Editing a nanobody against a cyanobacterial response regulator receiver protein

The surface covered by the nanobody consists of one face of a helix near the target's N-terminus, a neighbouring strand, part of a second helix, and a lysine-bearing stretch towards the C-terminus. The target is a response regulator receiver protein from Cyanophyceae, possibly a single domain of it. All structures here are computed, and every gain, loss or lack of change is likewise an estimate, not a measurement.

Target sequence: MKQILVIDDDAGIRDIIRFSLIALTDWNVLTAASGEEGLTIAYLHQPDAILLDMMMPNMDGAMTFEQLQVNEQTCNIPTILLTAKASPSEQLLKQGIKGWIVKPFKAKLLAAQIRAILHWQ

Starting nanobody sequence: QVQLQESGGGLVQAGGSLRLSCAASERSDSRNTMGWFRQGPGKEREFAAAISLTVGSTYYADSVKGRFTISRDNDKNTVYLQMNSLKPDDTAVYYCAALVPTPIGDTGVKIGRVYWGQGTQVTVSS

The predicted pose of the binder on its target:
């Protein structure tokens, strides 16, 4: 049983991601409304993967991913970006982002996209 | 614990309309999202529409966008799916679903749990 952490400051986006993933899979979904909250939850709950929004106030997705990577307790958690851009920067790819999903995403495809990026069954 | 009851299904001609209702059996201040999934003959269950009860945002599968409208009635804990311009491919059992955040441990962190209705049959004849 997989556990996903979603880090996004938009409550509607968190709601639909959680709803669609739990409804279509046997996964558990945790949510965080900020990068800082996300870092805390990732450390404490050790999710199997992170969906990380790029555009957040104060601590954006790039800053959040950097902090995930420098902490030995979270650096191995696979991270997928949610981004409005067609692709992430080359720097984020070199830092080890596992993939990205372009917003707006299709709720029915979200679980399949995550499985494909992470090579999950 | 939430119990969900769908109603409004039935037989309709192509091009027609139906309105589904989903009533929660009890008030629940913690429901975050409600929506509709459907399962056609020989197909897997698929997402159709959802509404965030937190902020009111609505979401639709591409196959129904522009034809279906999800709405809510907060006073009665009911959501509706207005289905217009129905096609034979819309034939399915329609399930109401509700997401309820559930605490894990004593950390204040919550996961979601989805509750399902029993389903209502919609059949669209050509």
């Amino acid at each position: 049983m997989k556990q996903i952490l979603v880090i996004d400051d938009d409550a509607g986006i968190r709601d639909i991601i959680r709803f669609s993933l739990i409804a279509l899979t046997d996964w558990n979904v945790l949510t965080a409304a900020s990068g800082e909250e996300g870092l805390t939850i990732a450390y404490l709950h050790q999710p199997d993967a992170i969906l990380l929004d790029m555009m957040m106030p104060n601590m954006d997705g790039a800053m959040t991913f950097e902090q995930l990577q420098v902490n030995e307790q979270t650096c191995n958690i696979p991270t997928i970006l949610l981004t409005a851009k067609a692709s992430p920067s080359e720097q984020l790819l070199k830092q080890g982002i596992k993939g990205w999903i372009v917003k707006p995403f299709k709720a029915k495809l979200l679980a399949a996209q995550i499985r494909a990026i992470l090579h999950w069954q | 614990q939430v119990q969900l009851q769908e109603s409004g299904g039935g037989l309709v001609q192509a091009g027609g309309s139906l309105r589904l209702s989903c009533a929660a059996s009890e008030r629940s201040d913690s429901r975050n999202t409600m929506g509709w999934f459907r399962q056609g003959p020989g197909k897997e269950r698929e997402f159709a529409a959802a509404i965030s009860l937190t902020v009111g945002s609505t979401y639709y599968a591409d196959s129904v966008k522009g034809r279906f409208t999800i709405s809510r009635d907060n006073d009665k804990n009911t959501v509706y799916l207005q289905m217009n311009s129905l096609k034979p491919d819309d034939t399915a059992v329609y399930y109401c679903a509700a997401l309820v955040p559930t605490p894990i441990g004593d950390t204040g962190v919550k996961i979601g749990r989805v509750y399902w209705g029993q389903g209502t049959q919609v059949t669209v004849s050509s």

Numbering runs sequentially along each chain and follows no antibody scheme. Each round edits the template, the best design so far, and is compared with it. Edited residues always belong to the nanobody.

1. T33D/L99F/R113I is predicted to be very harmful. In the template, Thr33 of CDR1 lies against the target's Phe19, Leu99 of CDR3 against Arg18 and Phe19, and Arg113 grazes Ile22. The variant has no reliable pose. A charge or extra bulk beside the aromatic ring could be responsible, but the edits cannot be separated.

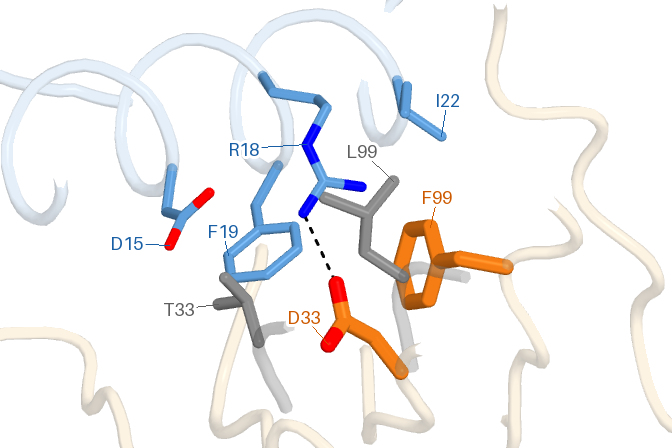
L99F and T33D near the target's Asp15, Arg18, Phe19 and Ile22, with old side chains in gray, new ones in orange and target residues in blue. Each close-up shows one of several predicted models, with close polar atoms joined by dashes; the text follows the consensus of the predictions, so the two can differ.

2. With S30R, predicted affinity rises. Neither serine nor arginine at this CDR1 position touches the target steadily, so the contacts do not explain the gain. The edit enters the template.

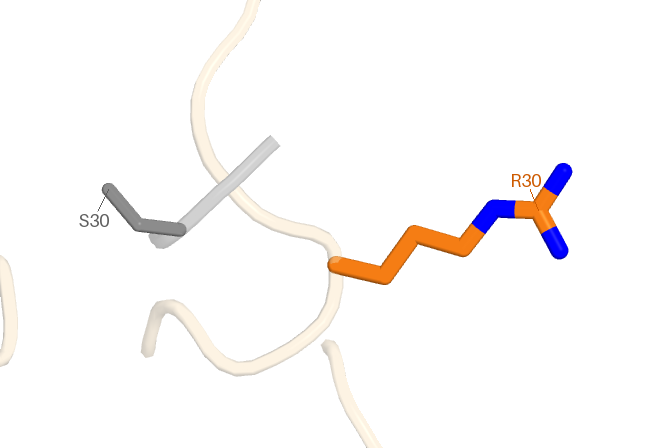
S30R, with the old binder laid onto the new pose and no target residue close enough to draw.

3. T102N is disfavored by the calculation. This CDR3 residue has no lasting contact with the target before or after the edit, leaving the loss unexplained. The template keeps threonine.

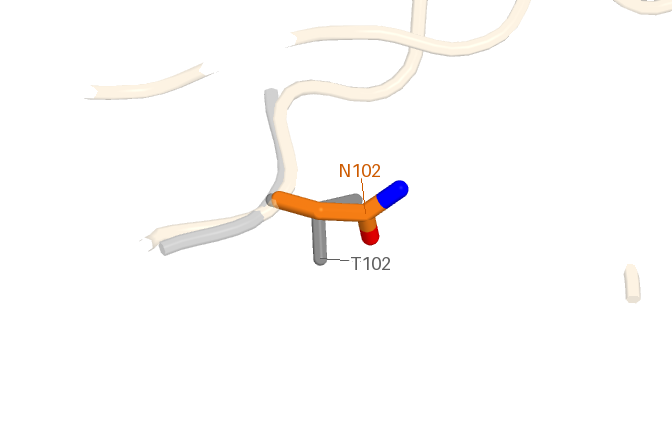
T102N, with no target residue near enough to show.

4. T107G is expected to reduce affinity. Thr107 in CDR3 brushes the target's His45, a contact that glycine loses. Glycine may also loosen the loop, and the edit is dropped.

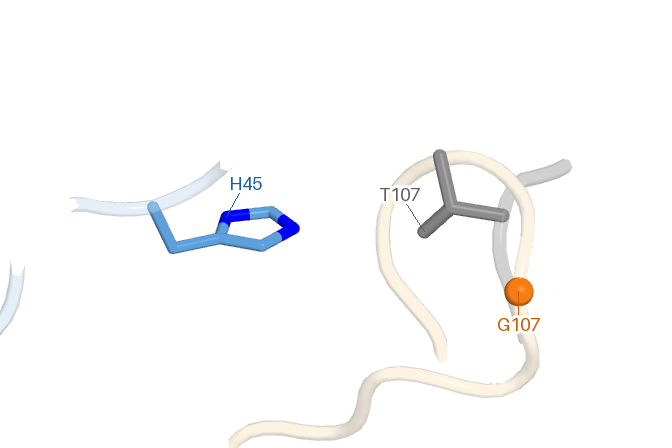
T107G and the target's His45.

5. For G112S, the predicted effect is strongly negative. Gly112 in CDR3 sits lightly against the target's Ile22 and Val29, whereas serine presses on Arg18. Even a small side chain may displace the loop here, or disfavor a backbone shape that glycine permits.

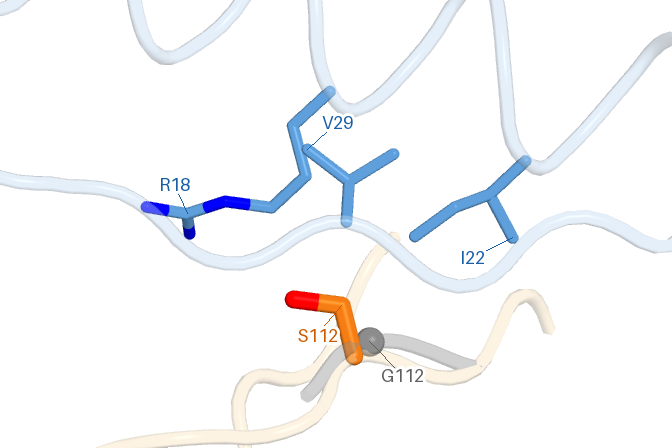
G112S among the target's Arg18, Ile22 and Val29.

6. R31L/T102N/I111T is predicted to be helpful. Positions 31 and 102 stay without steady target contacts, and Thr111 skims the target's Arg18, Val29 and Leu30 just as isoleucine does. Because T102N alone is unfavorable, the gain presumably comes from the other edits or from the combination, though the contacts do not show how. All three join S30R in the template.

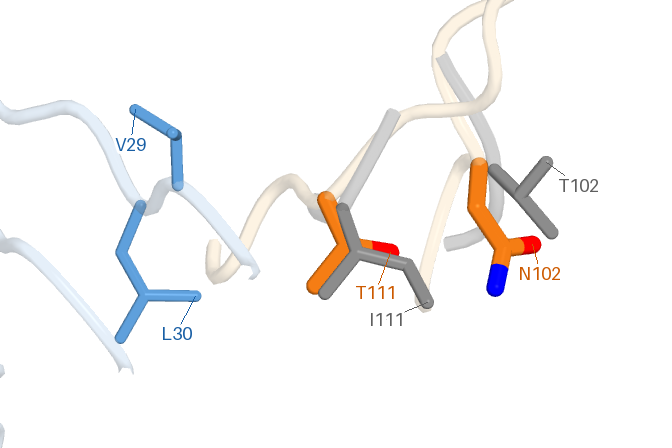
I111T and T102N, with the target's Val29 and Leu30.

7. Predicted affinity falls steeply with N32K/T33Y/G35F. In the template, Asn32 hydrogen-bonds to the target's Asp15, Thr33 rests on Phe19, and Gly35 just reaches the same ring. No dependable pose emerges for the variant. Three larger CDR1 side chains probably overfill the space against the helix, although none can be blamed individually.

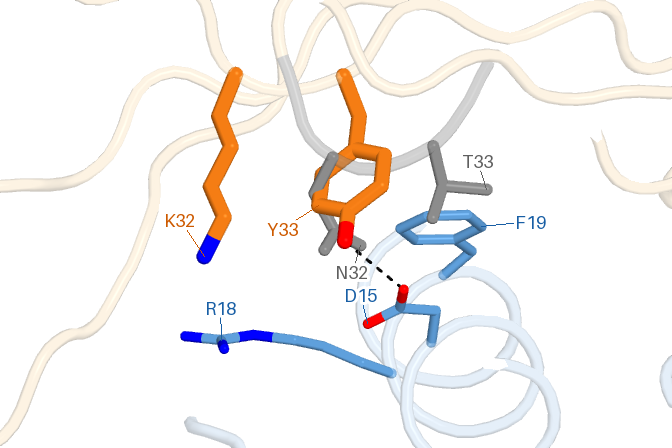
T33Y and N32K beside the target's Asp15, Arg18 and Phe19.

8. S57R/L99V/G112M is strongly disfavored by the calculation. Arg57 in CDR2 trades a faint contact with the target's Gly12 for a salt bridge to Asp10, and the nanobody's Phe47 gains contact with Phe19. However, Val99 keeps Phe19 but no longer reaches Arg18, Met112 leaves Ile22 for Arg18, and the nanobody's Val114 loses Ala23. The resemblance to round 5 suggests crowding at position 112, but that edit is not isolated here.

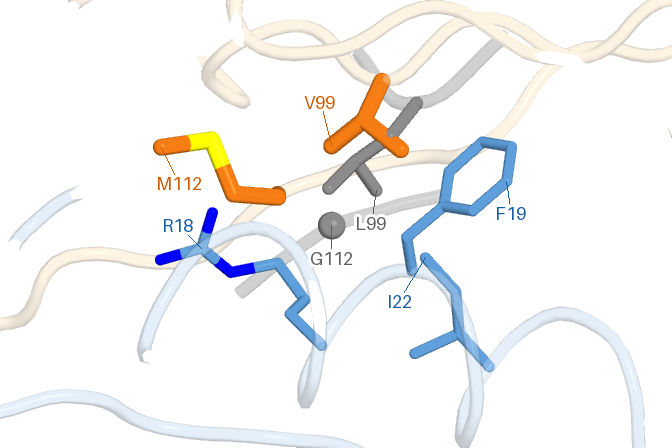
L99V and G112M with the target's Arg18, Phe19 and Ile22.

9. D29S is predicted to be harmless. Neither side chain at this CDR1 position engages the target steadily, so the charge appears dispensable. With nothing gained, the template is unchanged.

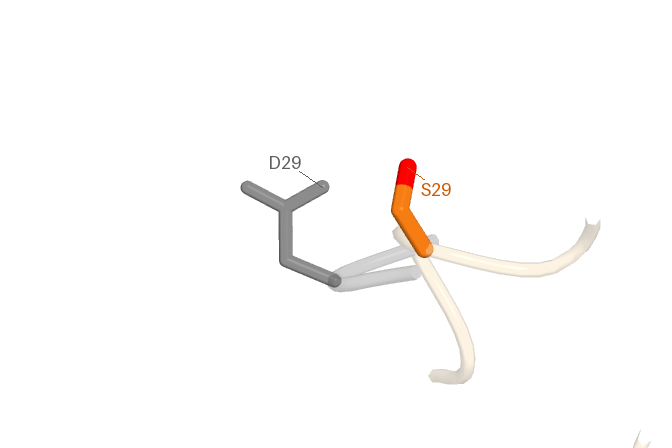
D29S, with no target residue within drawing range.

10. T33R is expected to reduce affinity greatly. Threonine lies against the target's Phe19, while the arginine variant cannot be placed with confidence. This single edit suggests that the site needs a compact, uncharged residue, a reading that also fits the aspartate and tyrosine of rounds 1 and 7.

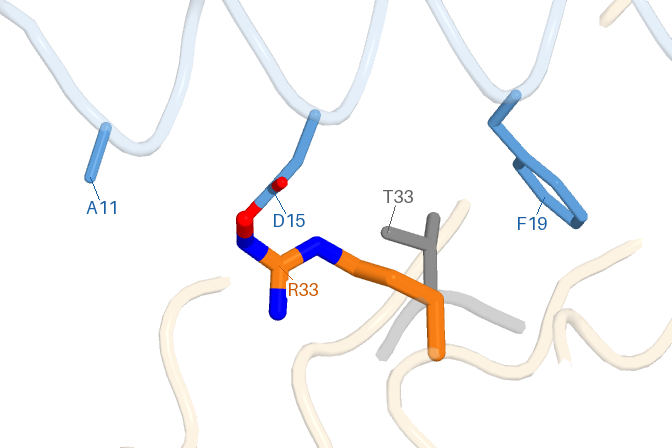
T33R near the target's Ala11, Asp15 and Phe19.

11. The predicted effect of N32Q/V55S/A98V is markedly negative. Gln32, one methylene longer than asparagine, now leans on the target's Asp15 and hydrogen-bonds to its backbone. In CDR2, the light contact of position 55 moves from Ala11 and Gly12 to Asp15, while Val98 in CDR3 grazes Phe19 as alanine does. Altered geometry around Asp15 is a plausible cause, though the edits are confounded.

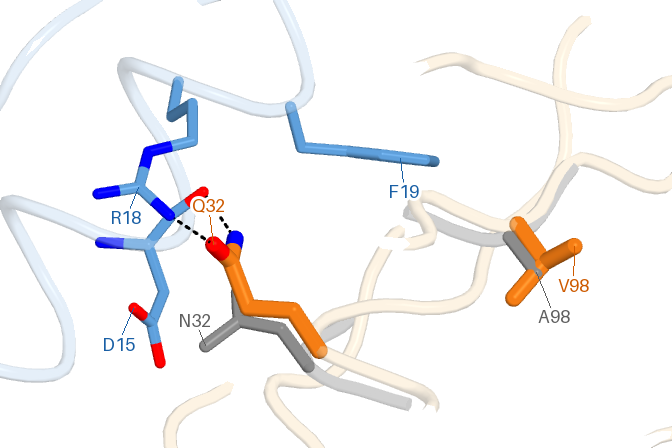
N32Q and A98V with the target's Asp15, Arg18 and Phe19.

12. With N32Y, predicted affinity falls sharply. The hydrogen bond to the target's Asp15 disappears, and the ring settles against Arg18 instead. Taken with the lysine and glutamine variants, this suggests that position 32 needs the short reach of asparagine as well as its polarity.

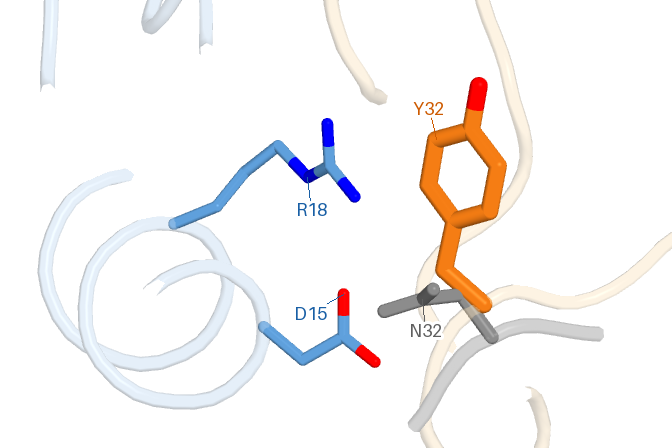
N32Y beside the target's Asp15 and Arg18.

13. A50D/S52Y/K110I is predicted to be very harmful. In the template's CDR2, Ala50 meets the target's Phe19 and Ser52 hydrogen-bonds to Asp15, while Lys110 in CDR3 lightly touches Arg18 and the strand from Val29 to Thr31. The variant's pose is too uncertain to read. A carboxylate against Phe19 or a bulky ring against Asp15 could each be disruptive.

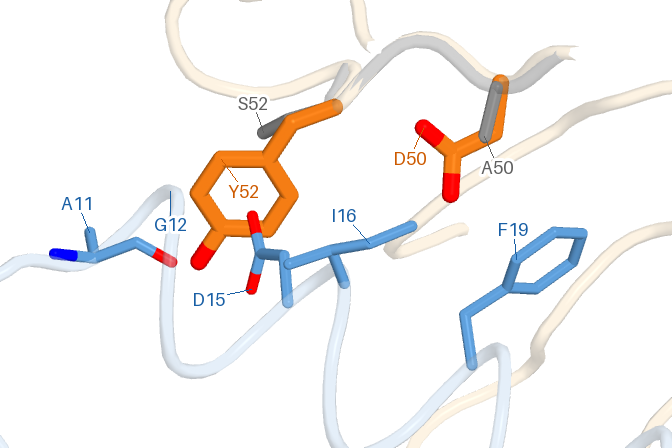
S52Y and A50D, laid onto the earlier design's pose, with the target's Gly12, Asp15, Ile16 and Phe19.

14. D106N leaves predicted affinity about level. This CDR3 position has no steady target contact with or without its charge. The nanobody's Ile104 comes to rest on the target's His45, to no evident benefit, and the edit is not retained.

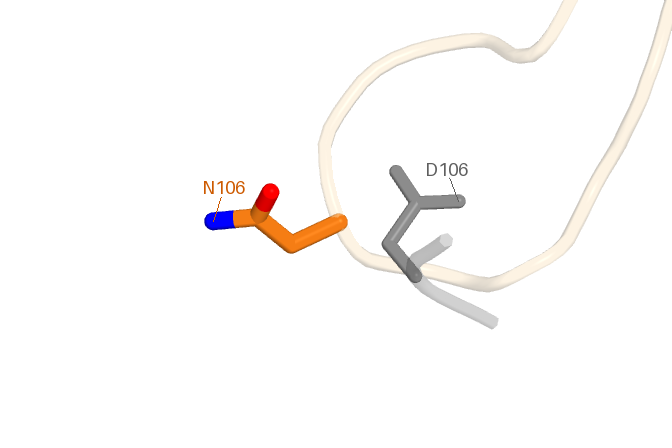
D106N, with no target residue close enough to appear.

15. V114G is heavily disfavored by the calculation. Val114 in CDR3 covers the target's Ile22 and Ala23, and without its side chain no trustworthy pose is found. The valine probably both buries this nonpolar patch and steadies the base of the loop.

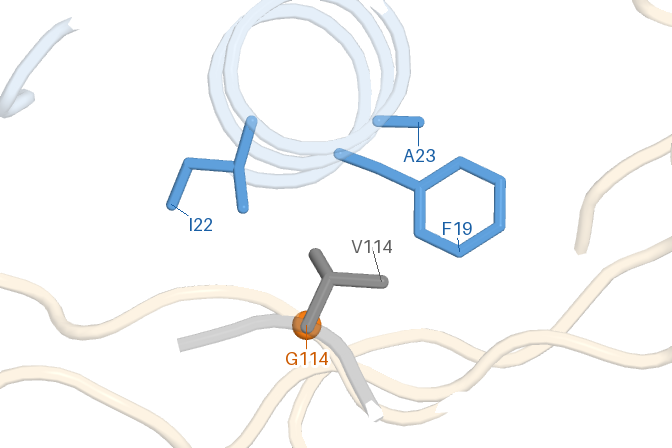
V114G with the target's Phe19, Ile22 and Ala23.

16. For K110E, the predicted effect is neutral. Glutamate keeps the same glancing contacts with the target's Arg18, Val29, Leu30 and Thr31, and the nanobody's Thr111 gains a backbone hydrogen bond to Arg18. Charge seems to matter little at this position, and the template keeps lysine.

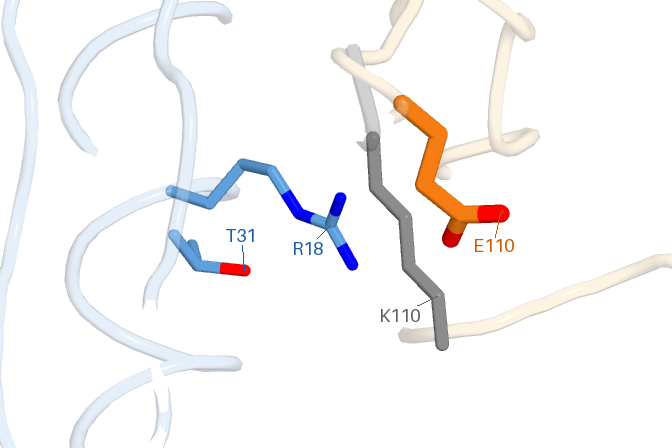
K110E near the target's Arg18 and Thr31.

17. Y59S is predicted to be harmless. Tyr59 in CDR2 lies on the target's Gly12 and Ile16 and hydrogen-bonds to the Gly12 backbone, whereas serine keeps only Ile16, which the nanobody's Phe47 lets go. New contacts may compensate: the nanobody's Asn32 hydrogen-bonds to Arg18, its Glu46 forms a salt bridge with Lys108, and its Ser57 meets Gly12. The template stands.

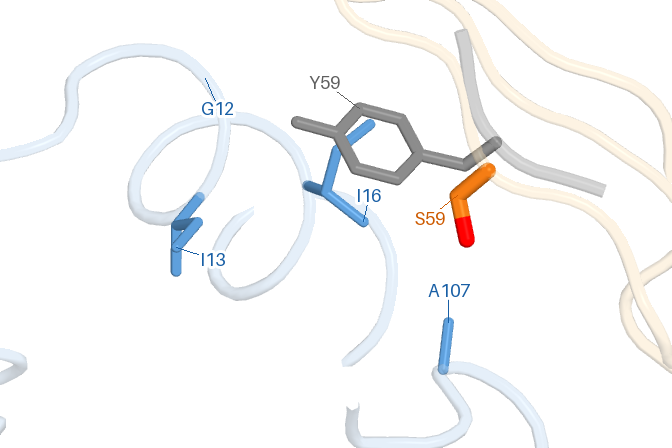
Y59S among the target's Gly12, Ile13, Ile16 and Ala107.

18. Y59N/P101A/T111R is expected neither to enhance nor to reduce affinity. Asn59 gives up the target's Gly12 but touches Ile16 and Ala107 and hydrogen-bonds to the backbone of Phe105 and Ala107. Ala101 loses a faint contact with Arg18, and Arg111 only brushes Asn28. The nanobody's Glu46, Ser57 and Phe47 respond as in round 17, suggesting that this edge of the interface can rearrange at little cost. The edits are not adopted.

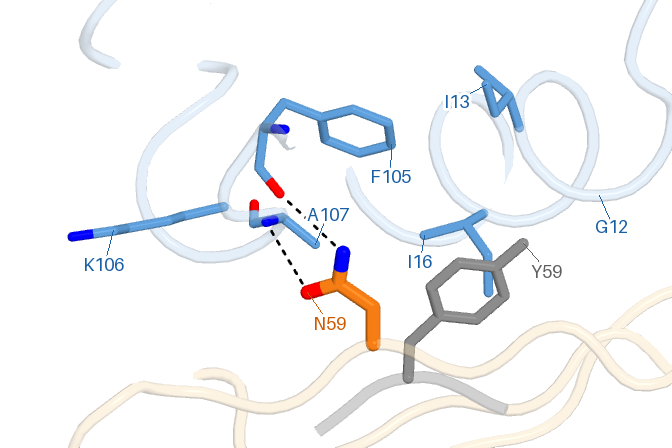
Y59N with the target's Gly12, Ile16, Phe105 and Ala107.

The best design overall is that of round 6, carrying S30R/R31L/T102N/I111T. It has a confidently modelled interface and is predicted to be far better than the starting nanobody, although none of the four new residues makes a firm target contact.

Final nanobody sequence: QVQLQESGGGLVQAGGSLRLSCAASERSDRLNTMGWFRQGPGKEREFAAAISLTVGSTYYADSVKGRFTISRDNDKNTVYLQMNSLKPDDTAVYYCAALVPNPIGDTGVKTGRVYWGQGTQVTVSS

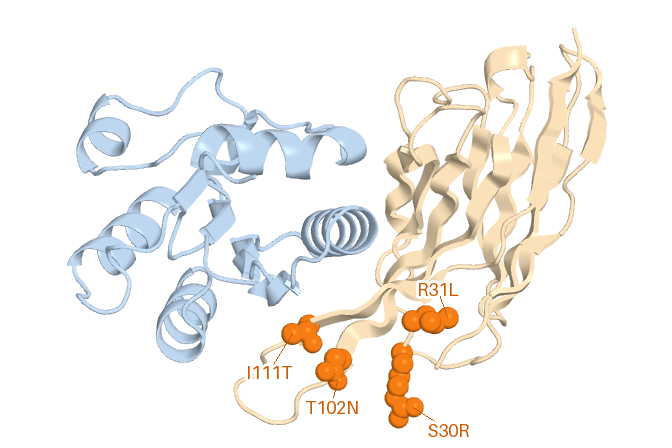
The whole final complex, with the target in pale blue, the nanobody in pale orange and side chains that differ from the start as orange spheres.

The predictions favor a close, uncharged fit around the target's Phe19, supplied by the nanobody's compact Thr33, Ala50 and Ala97 together with Leu99 and the framework residue Phe37. The target's Ile22, Ala23 and Leu24 call for hydrophobic cover, which Val114, Phe37 and Trp116 provide. Its Asp15 is best met by short hydrogen-bond donors, namely Asn32, Ser52 and Thr54. Further out, the calculation prefers glycine at nanobody position 112, and threonine over glycine at 107, where it hydrogen-bonds to the target's His45 in the final model.

Nanobody positions 29, 59, 106 and 110 tolerate the single substitutions tried, and the predicted gains come from edits outside the closely packed centre. The changes to avoid are added bulk or charge against the target's Phe19, longer side chains facing its Asp15, a side chain at nanobody position 112, and removal of the valine at 114.